The target is a DUF4258 domain-containing protein from Bifidobacterium.

Target sequence: MTLVVYNNGMSIRFEDSSRRHFAEDRLDEAMVRAAMARPVWAALLDTSDPGTPEVRRRPPVVLLVCRRHSGALDDDLIEVLVHKVGPDMVVFHVMHLSDLWRGYWMARR

Starting minibinder sequence: MPRGLTRREYREIQRLMREAFEAYREPERASTETIRRIIREIERALASPEVPPYMRPPMRGVRRELRKVLERRRRQ

Here is the predicted structure of the unmutated complex.
Amino acid sequence: MTLVVYNNGMSIRFEDSSRRHFAEDRLDEAMVRAAMARPVWAALLDTSDPGTPEVRRRPPVVLLVCRRHSGALDDDLIEVLVHKVGPDMVVFHVMHLSDLWRGYWMARR
Amino acid sequence: MPRGLTRREYREIQRLMREAFEAYREPERASTETIRRIIREIERALASPEVPPYMRPPMRGVRRELRKVLERRRRQ
């Protein structure tokens, strides 16, 4: 299931935090923009938690699982986390697909 | 407000979640004590202000499923 495919012609911005792993994962903004156009899987994350202090004003968070490039196989996927802030998709986290998000994806397929 | 996770804390969460999802997929391979430990660690993570909110949904989801495993074992 694909939640919503972001239209790259609208607005994608990168926070400094999104670049933390670029060198290690050999990524750059152009690669991430291209990957985000056709995600393998997408999920809107419910960040509310009735058992913890409420954070009622958080922007929605979308997880995108993407191929690193058009020929990437299942061991070469990336996780991309964005805030939807008005017209913007703000990328705040990118790295090689972690056990956390791979497990989440597999449990919800 | 939250400072985020250190590199060590991030790796610990990844290891915990791998264990949790493995136990969820093959519960017969996990002892009751192992499942209880995993749930306690997830509860500790969910109580921590350092864990970003976006990481919480998968933690809540797998905790819920592992609790169901324990309930089934208790009723036997």
């Amino acid at each position: 299931m694909t939640l919503v495919v972001y239209n790259n012609g609208m607005s994608i911005r990168f926070e400094d935090s999104s670049r933390r792993h670029f060198a290690e994962d050999r990524l750059d903004e152009a690669m991430v923009r291209a990957a985000m156009a056709r995600p393998v899987w997408a999920a809107l994350l419910d960040t509310s938690d009735p058992g913890t202090p409420e954070v009622r004003r958080r922007p929605p968070v979308v997880l995108l699982v993407c191929r690193r490039h058009s020929g990437a196989l299942d061991d070469d996927l990336i996780e991309v986390l964005v805030h939807k802030v008005g017209p913007d998709m703000v990328v705040f986290h990118v790295m090689h697909l972690s056990d956390l998000w791979r497990g989440y994806w597999m449990a919800r397929r | 407000m939250p400072r985020g996770l250190t590199r060590r804390e991030y790796r610990e969460i990844q290891r915990l979640m791998r264990e949790a999802f493995e136990a969820y997929r093959e519960p017969e391979r996990a002892s009751t004590e192992t499942i209880r430990r995993i749930i306690r660690e997830i509860e500790r993570a969910l109580a921590s202000p350092e864990v970003p909110p976006y990481m919480r949904p998968p933690m809540r989801g797998v905790r819920r499923e592992l609790r169901k495993v324990l309930e089934r074992r208790r009723r036997q």

All structures and binding effects here are computed rather than measured, and may be mistaken.

Do Y10->R and Y54->L make the starting binder stickier to the target?

Prediction: No, less sticky. The binder gives up aromatic rings in helix 1 and helix 3, respectively. Neither version can be placed reliably on the target, so no contacts explain the drop. The starting design remains the current lead.

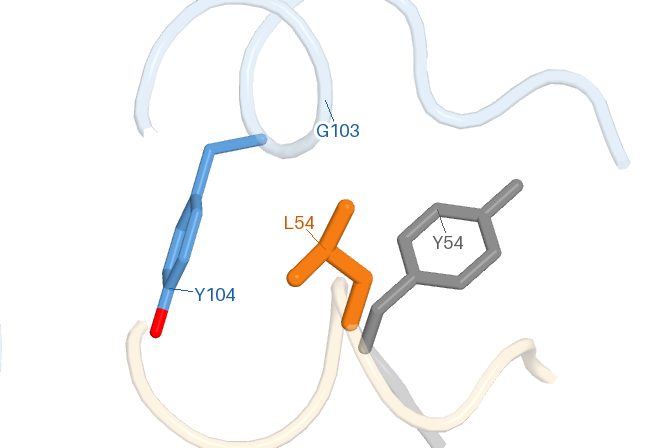
Y54->L near target G103 and Y104, with the old binder overlaid on the new pose, the old side chain gray, the new one orange and target residues blue. In every panel, a dashed line is a polar contact in that particular model; a bond that most other predictions lack is treated as absent in the text.

Would the mutant with F21->K and M59->F bind less well than the current lead?

Prediction: No, it would bind far better. The binder now settles into a defined pose, although the changed residues do little to explain why. Its K21, in helix 1, only grazes target D99 and G103, and its F59, in helix 3, makes no lasting contact. Both changes carry forward.

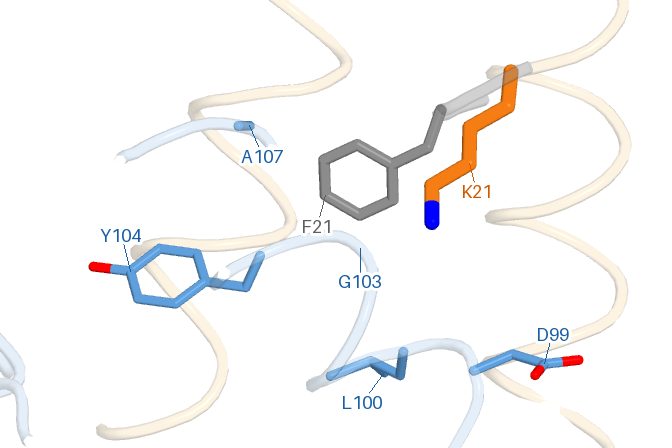
F21->K beside target D99, L100, G103, Y104 and A107.

In which direction do G4->Q and Y54->S push binding?

Prediction: Steeply downward. In the current lead, the backbone of loop residue G4 hydrogen-bonds to target R20, while binder Y54 nestles against target L45, V61, L81, F92 and W101. The mutant has no dependable pose. Serine is probably too small and polar for that hydrophobic patch, though losing glycine's flexibility may also matter.

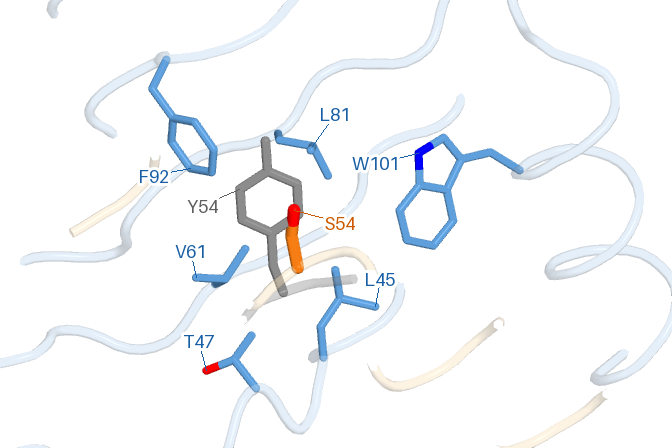
Y54->S among target L45, V61, L81, F92 and W101.

True or false: the mutant with Y54->I and P57->L would outperform the current lead.

Prediction: False, it would fall far short. Binder P57 normally rests on target L45, D46 and Y104, extending the helix 3 surface that includes binder Y54. With both replaced, the placement becomes uncertain. The new side chains are both hydrophobic, which suggests that shape matters here as well as greasiness.

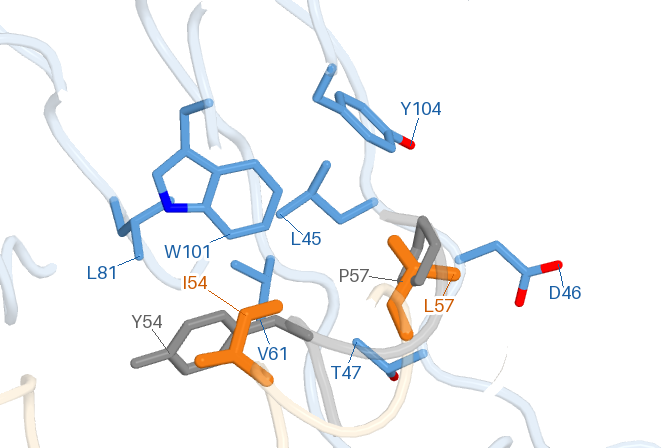
Y54->I and P57->L with target L45, D46, V61, L81, W101 and Y104.

Any binding penalty from P2->R and Y10->Q?

Prediction: Yes, a large one. Binder Y10 hydrogen-bonds to target E79, H93 and W101 and lies against H93, M95 and W101; glutamine keeps only the M95 contact. In the binder's loop, P2 touches target V61, H83 and F92, whereas arginine finds no stable partner. Binder Y54 also loses target L45 and V61, so the damage seems spread across several sites.

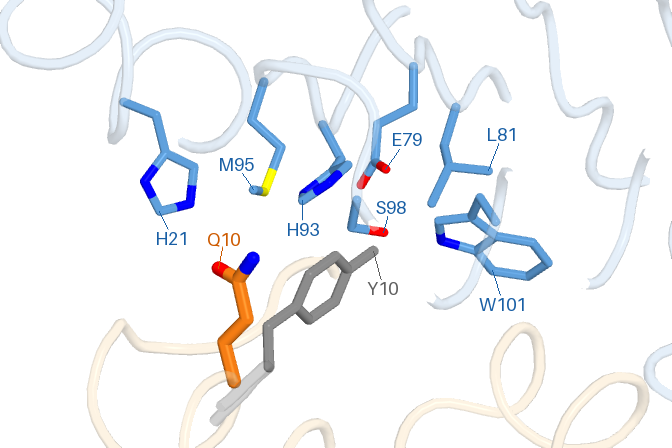
Y10->Q near target E79, H93, M95 and W101.

Do G4->Y and P58->A make this binder stickier?

Prediction: No, far less sticky. Binder P58, in helix 3, fits against target L100, W101 and Y104, and alanine offers less surface to that nonpolar group. A bulky tyrosine could also disturb the loop's backbone bond to target R20. With no reliable pose for the mutant, either explanation is tentative.

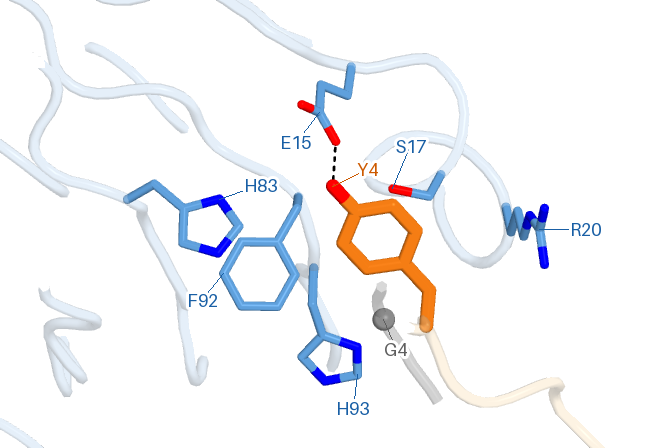
G4->Y near target E15, S17, R20, H83, F92 and H93.

Would the mutant with M17->R and R18->E bind less well than the current lead?

Prediction: Yes, much less well. These helix 1 residues make only light contact, M17 with target L100 and R18 with target D99, yet the mutant loses its defined pose. One plausible reading is a chemical mismatch: arginine brings a charge toward a leucine, and glutamate brings one acid toward another.

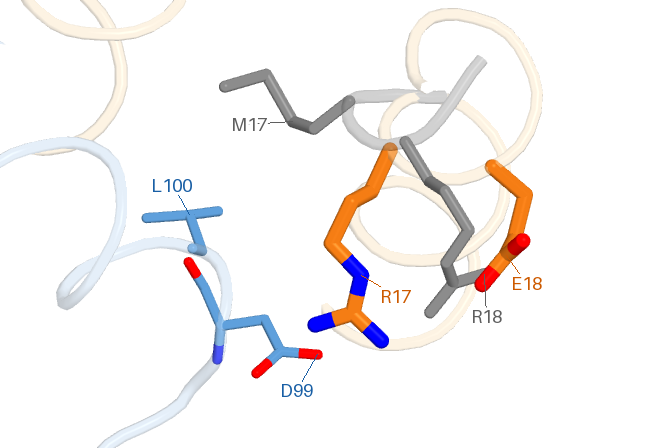
M17->R and R18->E overlaid on the earlier design's pose, beside target D99 and L100.

Which way do L5->K and P53->S push binding?

Prediction: Downward, by a wide margin. Binder L5 hydrogen-bonds through its loop backbone to target H21, and binder P53, in helix 3, leans on target T47 and R58. The mutant cannot be placed with confidence. Lysine could in principle keep a backbone bond, so the cost may lie in an altered loop shape or in losing proline's rigidity and packing.

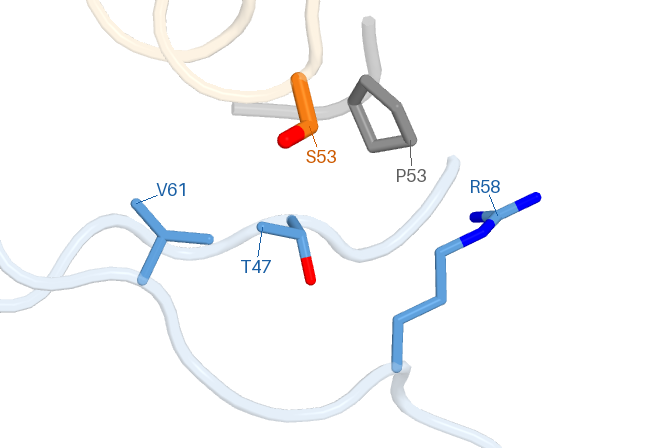
P53->S overlaid on the earlier design's pose, with target T47, R58 and V61.

True or false: the mutant with L5->H and T6->D would bind better than the current lead.

Prediction: False, it would do far worse. Next to the bond between binder L5 and target H21, binder T6 sits against target R20. Aspartate might look like a natural partner for that arginine, but no trustworthy pose emerges to support the pairing. The loop's shape may count for more than an added charge.

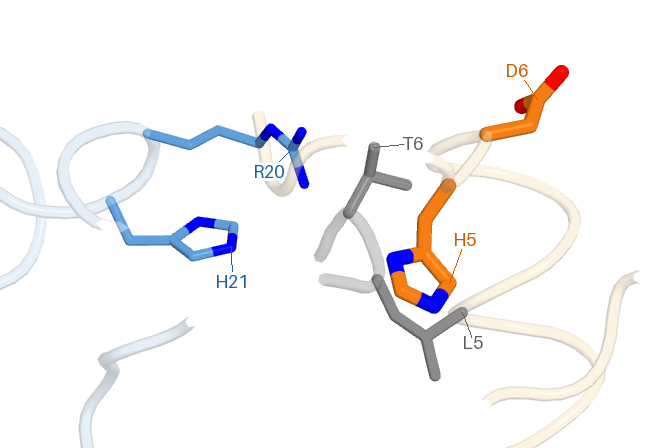
L5->H and T6->D overlaid on the earlier design's pose, beside target R20 and H21.

Is there a binding penalty from Y10->F and R60->N?

Prediction: Yes, a penalty. Binder F10 preserves the ring's packing against target H93, M95 and W101, but lacks the hydroxyl and loses the hydrogen bonds. In helix 3, binder R60 forms a salt bridge with target D46 and hydrogen-bonds to the backbone of D46 and S48; the shorter, neutral asparagine keeps none of this. Lost polar contacts at either site could account for the decline.

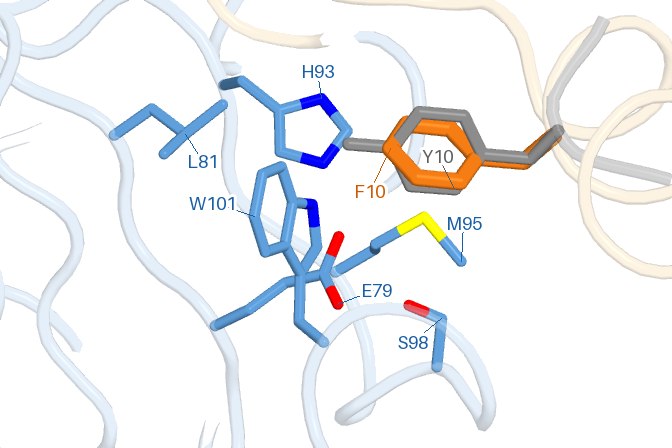
Y10->F among target E79, H93, M95 and W101.

Do Q14->M and P58->D make the binder stickier to the target?

Prediction: No, much less sticky. Binder Q14, in helix 1, and binder P58 both touch target L100, with the proline also meeting W101 and Y104. The mutant's position is unresolved. Burying aspartate's charge in this hydrophobic patch is probably costly, although methionine's share cannot be separated out.

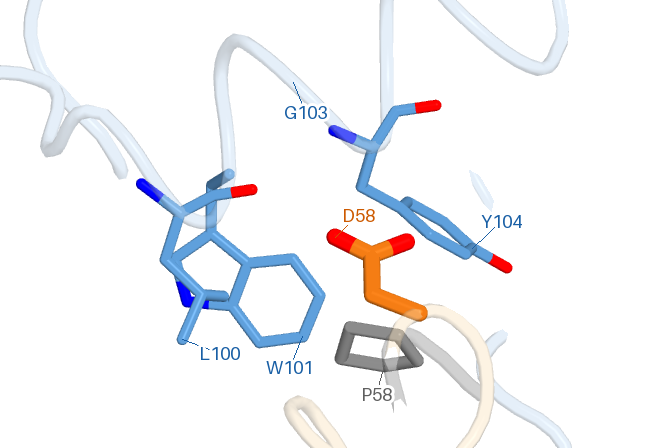
P58->D overlaid on the earlier design's pose, with target L100, W101, G103 and Y104.

Would G4->R with Y54->L leave the binder weaker than the current lead?

Prediction: Yes, far weaker. No convincing pose remains. Leucine is hydrophobic, but may be unable to match tyrosine's broad contact with target L45, V61, L81, F92 and W101. Arginine could also restrict the binder's loop where glycine bonds to target R20.

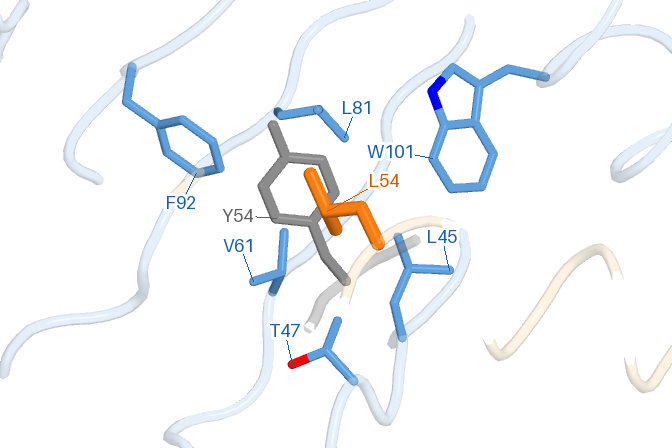
Y54->L among target L45, V61, L81, F92 and W101.

In which direction do G4->N and R60->P move binding?

Prediction: Sharply downward. Proline cannot reproduce arginine's bonds to target D46 and S48, and it may distort helix 3 at this position. Asparagine meanwhile replaces the flexible glycine beside target R20. These are inferences from the current lead, since the mutant has no settled placement.

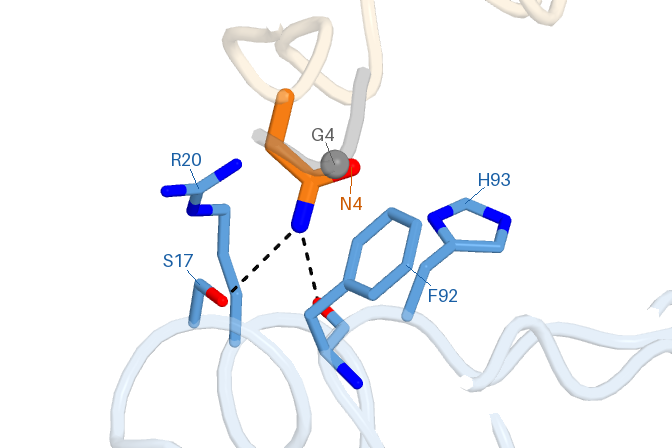
G4->N near target S17, R20, F92 and H93.

True or false: the mutant with R7->L and R60->T would outperform the current lead.

Prediction: False, it would underperform badly. Binder R7, in helix 1, forms salt bridges with target E24 and D25, while binder R60 pairs with target D46. Neutral replacements cannot supply those charge pairs, which may be why the mutant finds no clear pose.

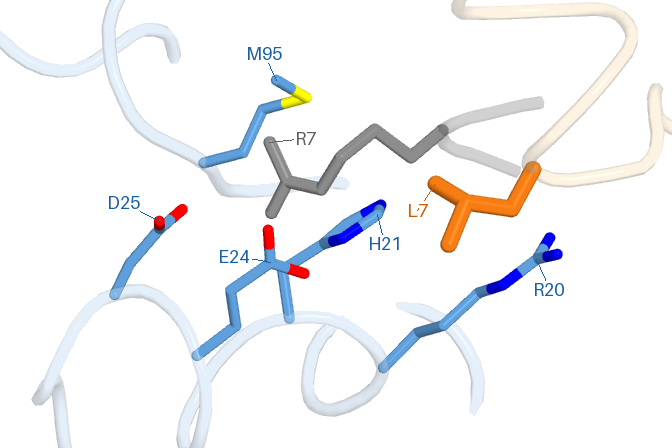
R7->L near target R20, H21, E24, D25 and M95.

Any binding penalty from K21->F and G61->Y?

Prediction: None; it's a large bonus. Where lysine only brushed target D99 and G103, the restored binder F21 lies against target G103, Y104 and A107. In helix 3, binder G61 had no steady partner, but Y61 meets target Y104, A107 and R108 and hydrogen-bonds to the A107 backbone. The two rings cover adjoining parts of a target helix, a likely source of the gain.

The pose also shifts. Binder M1 gains backbone bonds to target R20 and H21, and binder R3 comes close to the like-charged R20. Binder G4 loses its bond to R20, and binder P2 leaves target H83 and F92. This mutant becomes the current lead.

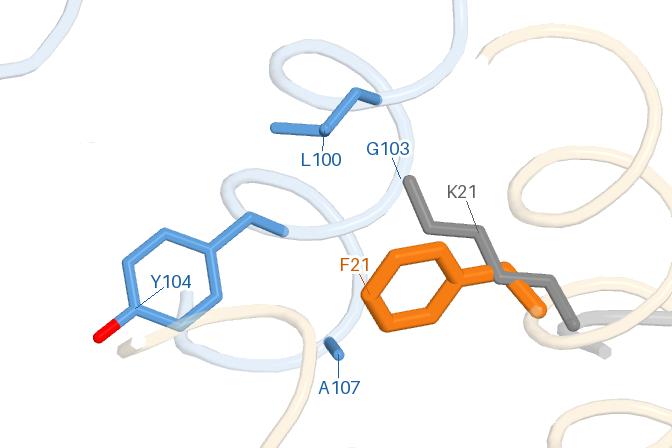
K21->F with the old binder overlaid on the new pose, beside target L100, G103, Y104 and A107.

Do M55->F and P58->I make this binder stickier?

Prediction: No, far less sticky. In helix 3, binder F55 keeps methionine's contact with target L100 and adds W101, while binder I58 touches the same target residues as proline. Elsewhere, binder M1 loses its backbone bonds and binder P2 returns to target V61, H83 and F92. The contacts do not readily explain so large a drop; the bulkier side chains may simply fit less well.

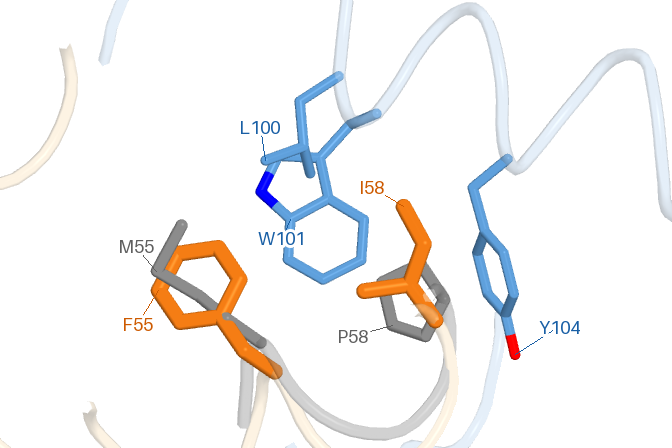
P58->I and M55->F against target L100, W101 and Y104.

Would the mutant with P2->S and Y54->I bind less well than the current lead?

Prediction: Yes, far less well. Binder I54 keeps target V61, L81 and W101 but trades F92 for L45. Binder S2 touches target F92, where proline had only skimmed R20 and H93. The pose moves, restoring binder R7's salt bridges to target E24 and D25 while breaking binder M1's backbone bonds. As with the other mutants lacking Y54, the result is consistent with a need for its ring.

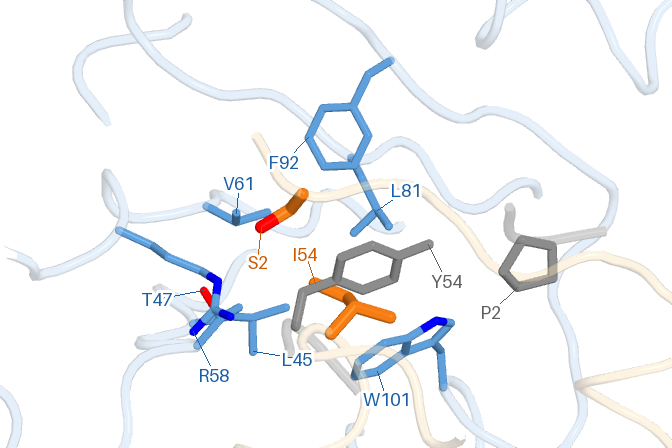
Y54->I and P2->S with target L45, V61, L81, F92 and W101.

In which direction do Y24->N and F59->M push binding?

Prediction: Upward. Binder Y24, in helix 1, rests on target A107, and binder F59 on target L100; their replacements make only glancing contact with the same partners. Elsewhere, binder Y54 gains target H93, binder P57 gains target T47, and binder P53 swaps target T47 for R58. Target R20 loses its bond to binder M1, but also its like-charge encounter with binder R3. The smaller side chains may help indirectly by letting the binder reseat. Both changes are kept.

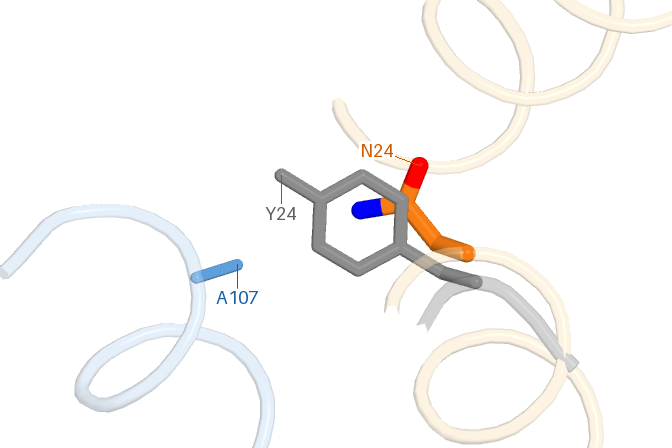
Y24->N beside target A107.

That mutant is the best design overall, with a confidently modelled interface and far better predicted binding than the start. Because binder positions 21 and 59 have returned to their starting residues, it differs from the start only by Y24->N and G61->Y.

Final sequence: MPRGLTRREYREIQRLMREAFEANREPERASTETIRRIIREIERALASPEVPPYMRPPMRYVRRELRKVLERRRRQ

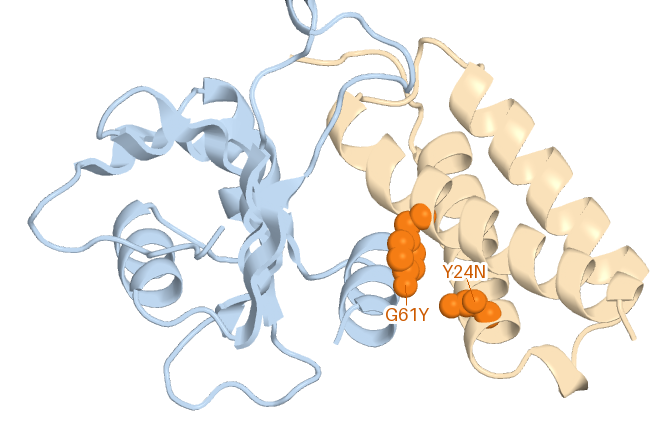
The whole final complex, with the target pale blue, the binder pale orange and the side chains that differ from the start shown as orange spheres.

Against this target, the predictions favor a binder whose helix 3 presents a closely fitted row of rings. Binder Y54 lies against target L81, F92 and H93 and hydrogen-bonds to H93. Compact prolines surround it: binder P53 meets target R58, binder P57 meets target L45 and T47, and binder P58 meets target L100, W101 and Y104. Aromatic side chains at binder positions 21 and 61 extend this surface over target Y104 and A107. Binder M17 and M55 add nonpolar contact with target L100, and binder Y10 rests on target M95.

Around that core, the predictions favor positive charges facing the target's acids. In the final design, binder R18 pairs with target D99, and binder R60 pairs with target D49 while bonding to the backbone of D46 and S48. Binder Q14 supplies neutral hydrogen bonds to the target backbone at D99 and L100. With F21 and Y61 in place, the binder's smaller N24 and M59 are preferred to a further pair of aromatics.

Since the changes come in pairs, the case for any single position is an inference. The predictions argue against replacing binder Y54 with a small or aliphatic residue, exchanging the helix 3 prolines, removing Y10 or the interface arginines, placing charge against the hydrophobic patch at target L100, and remodelling the binder's opening loop around G4 and L5.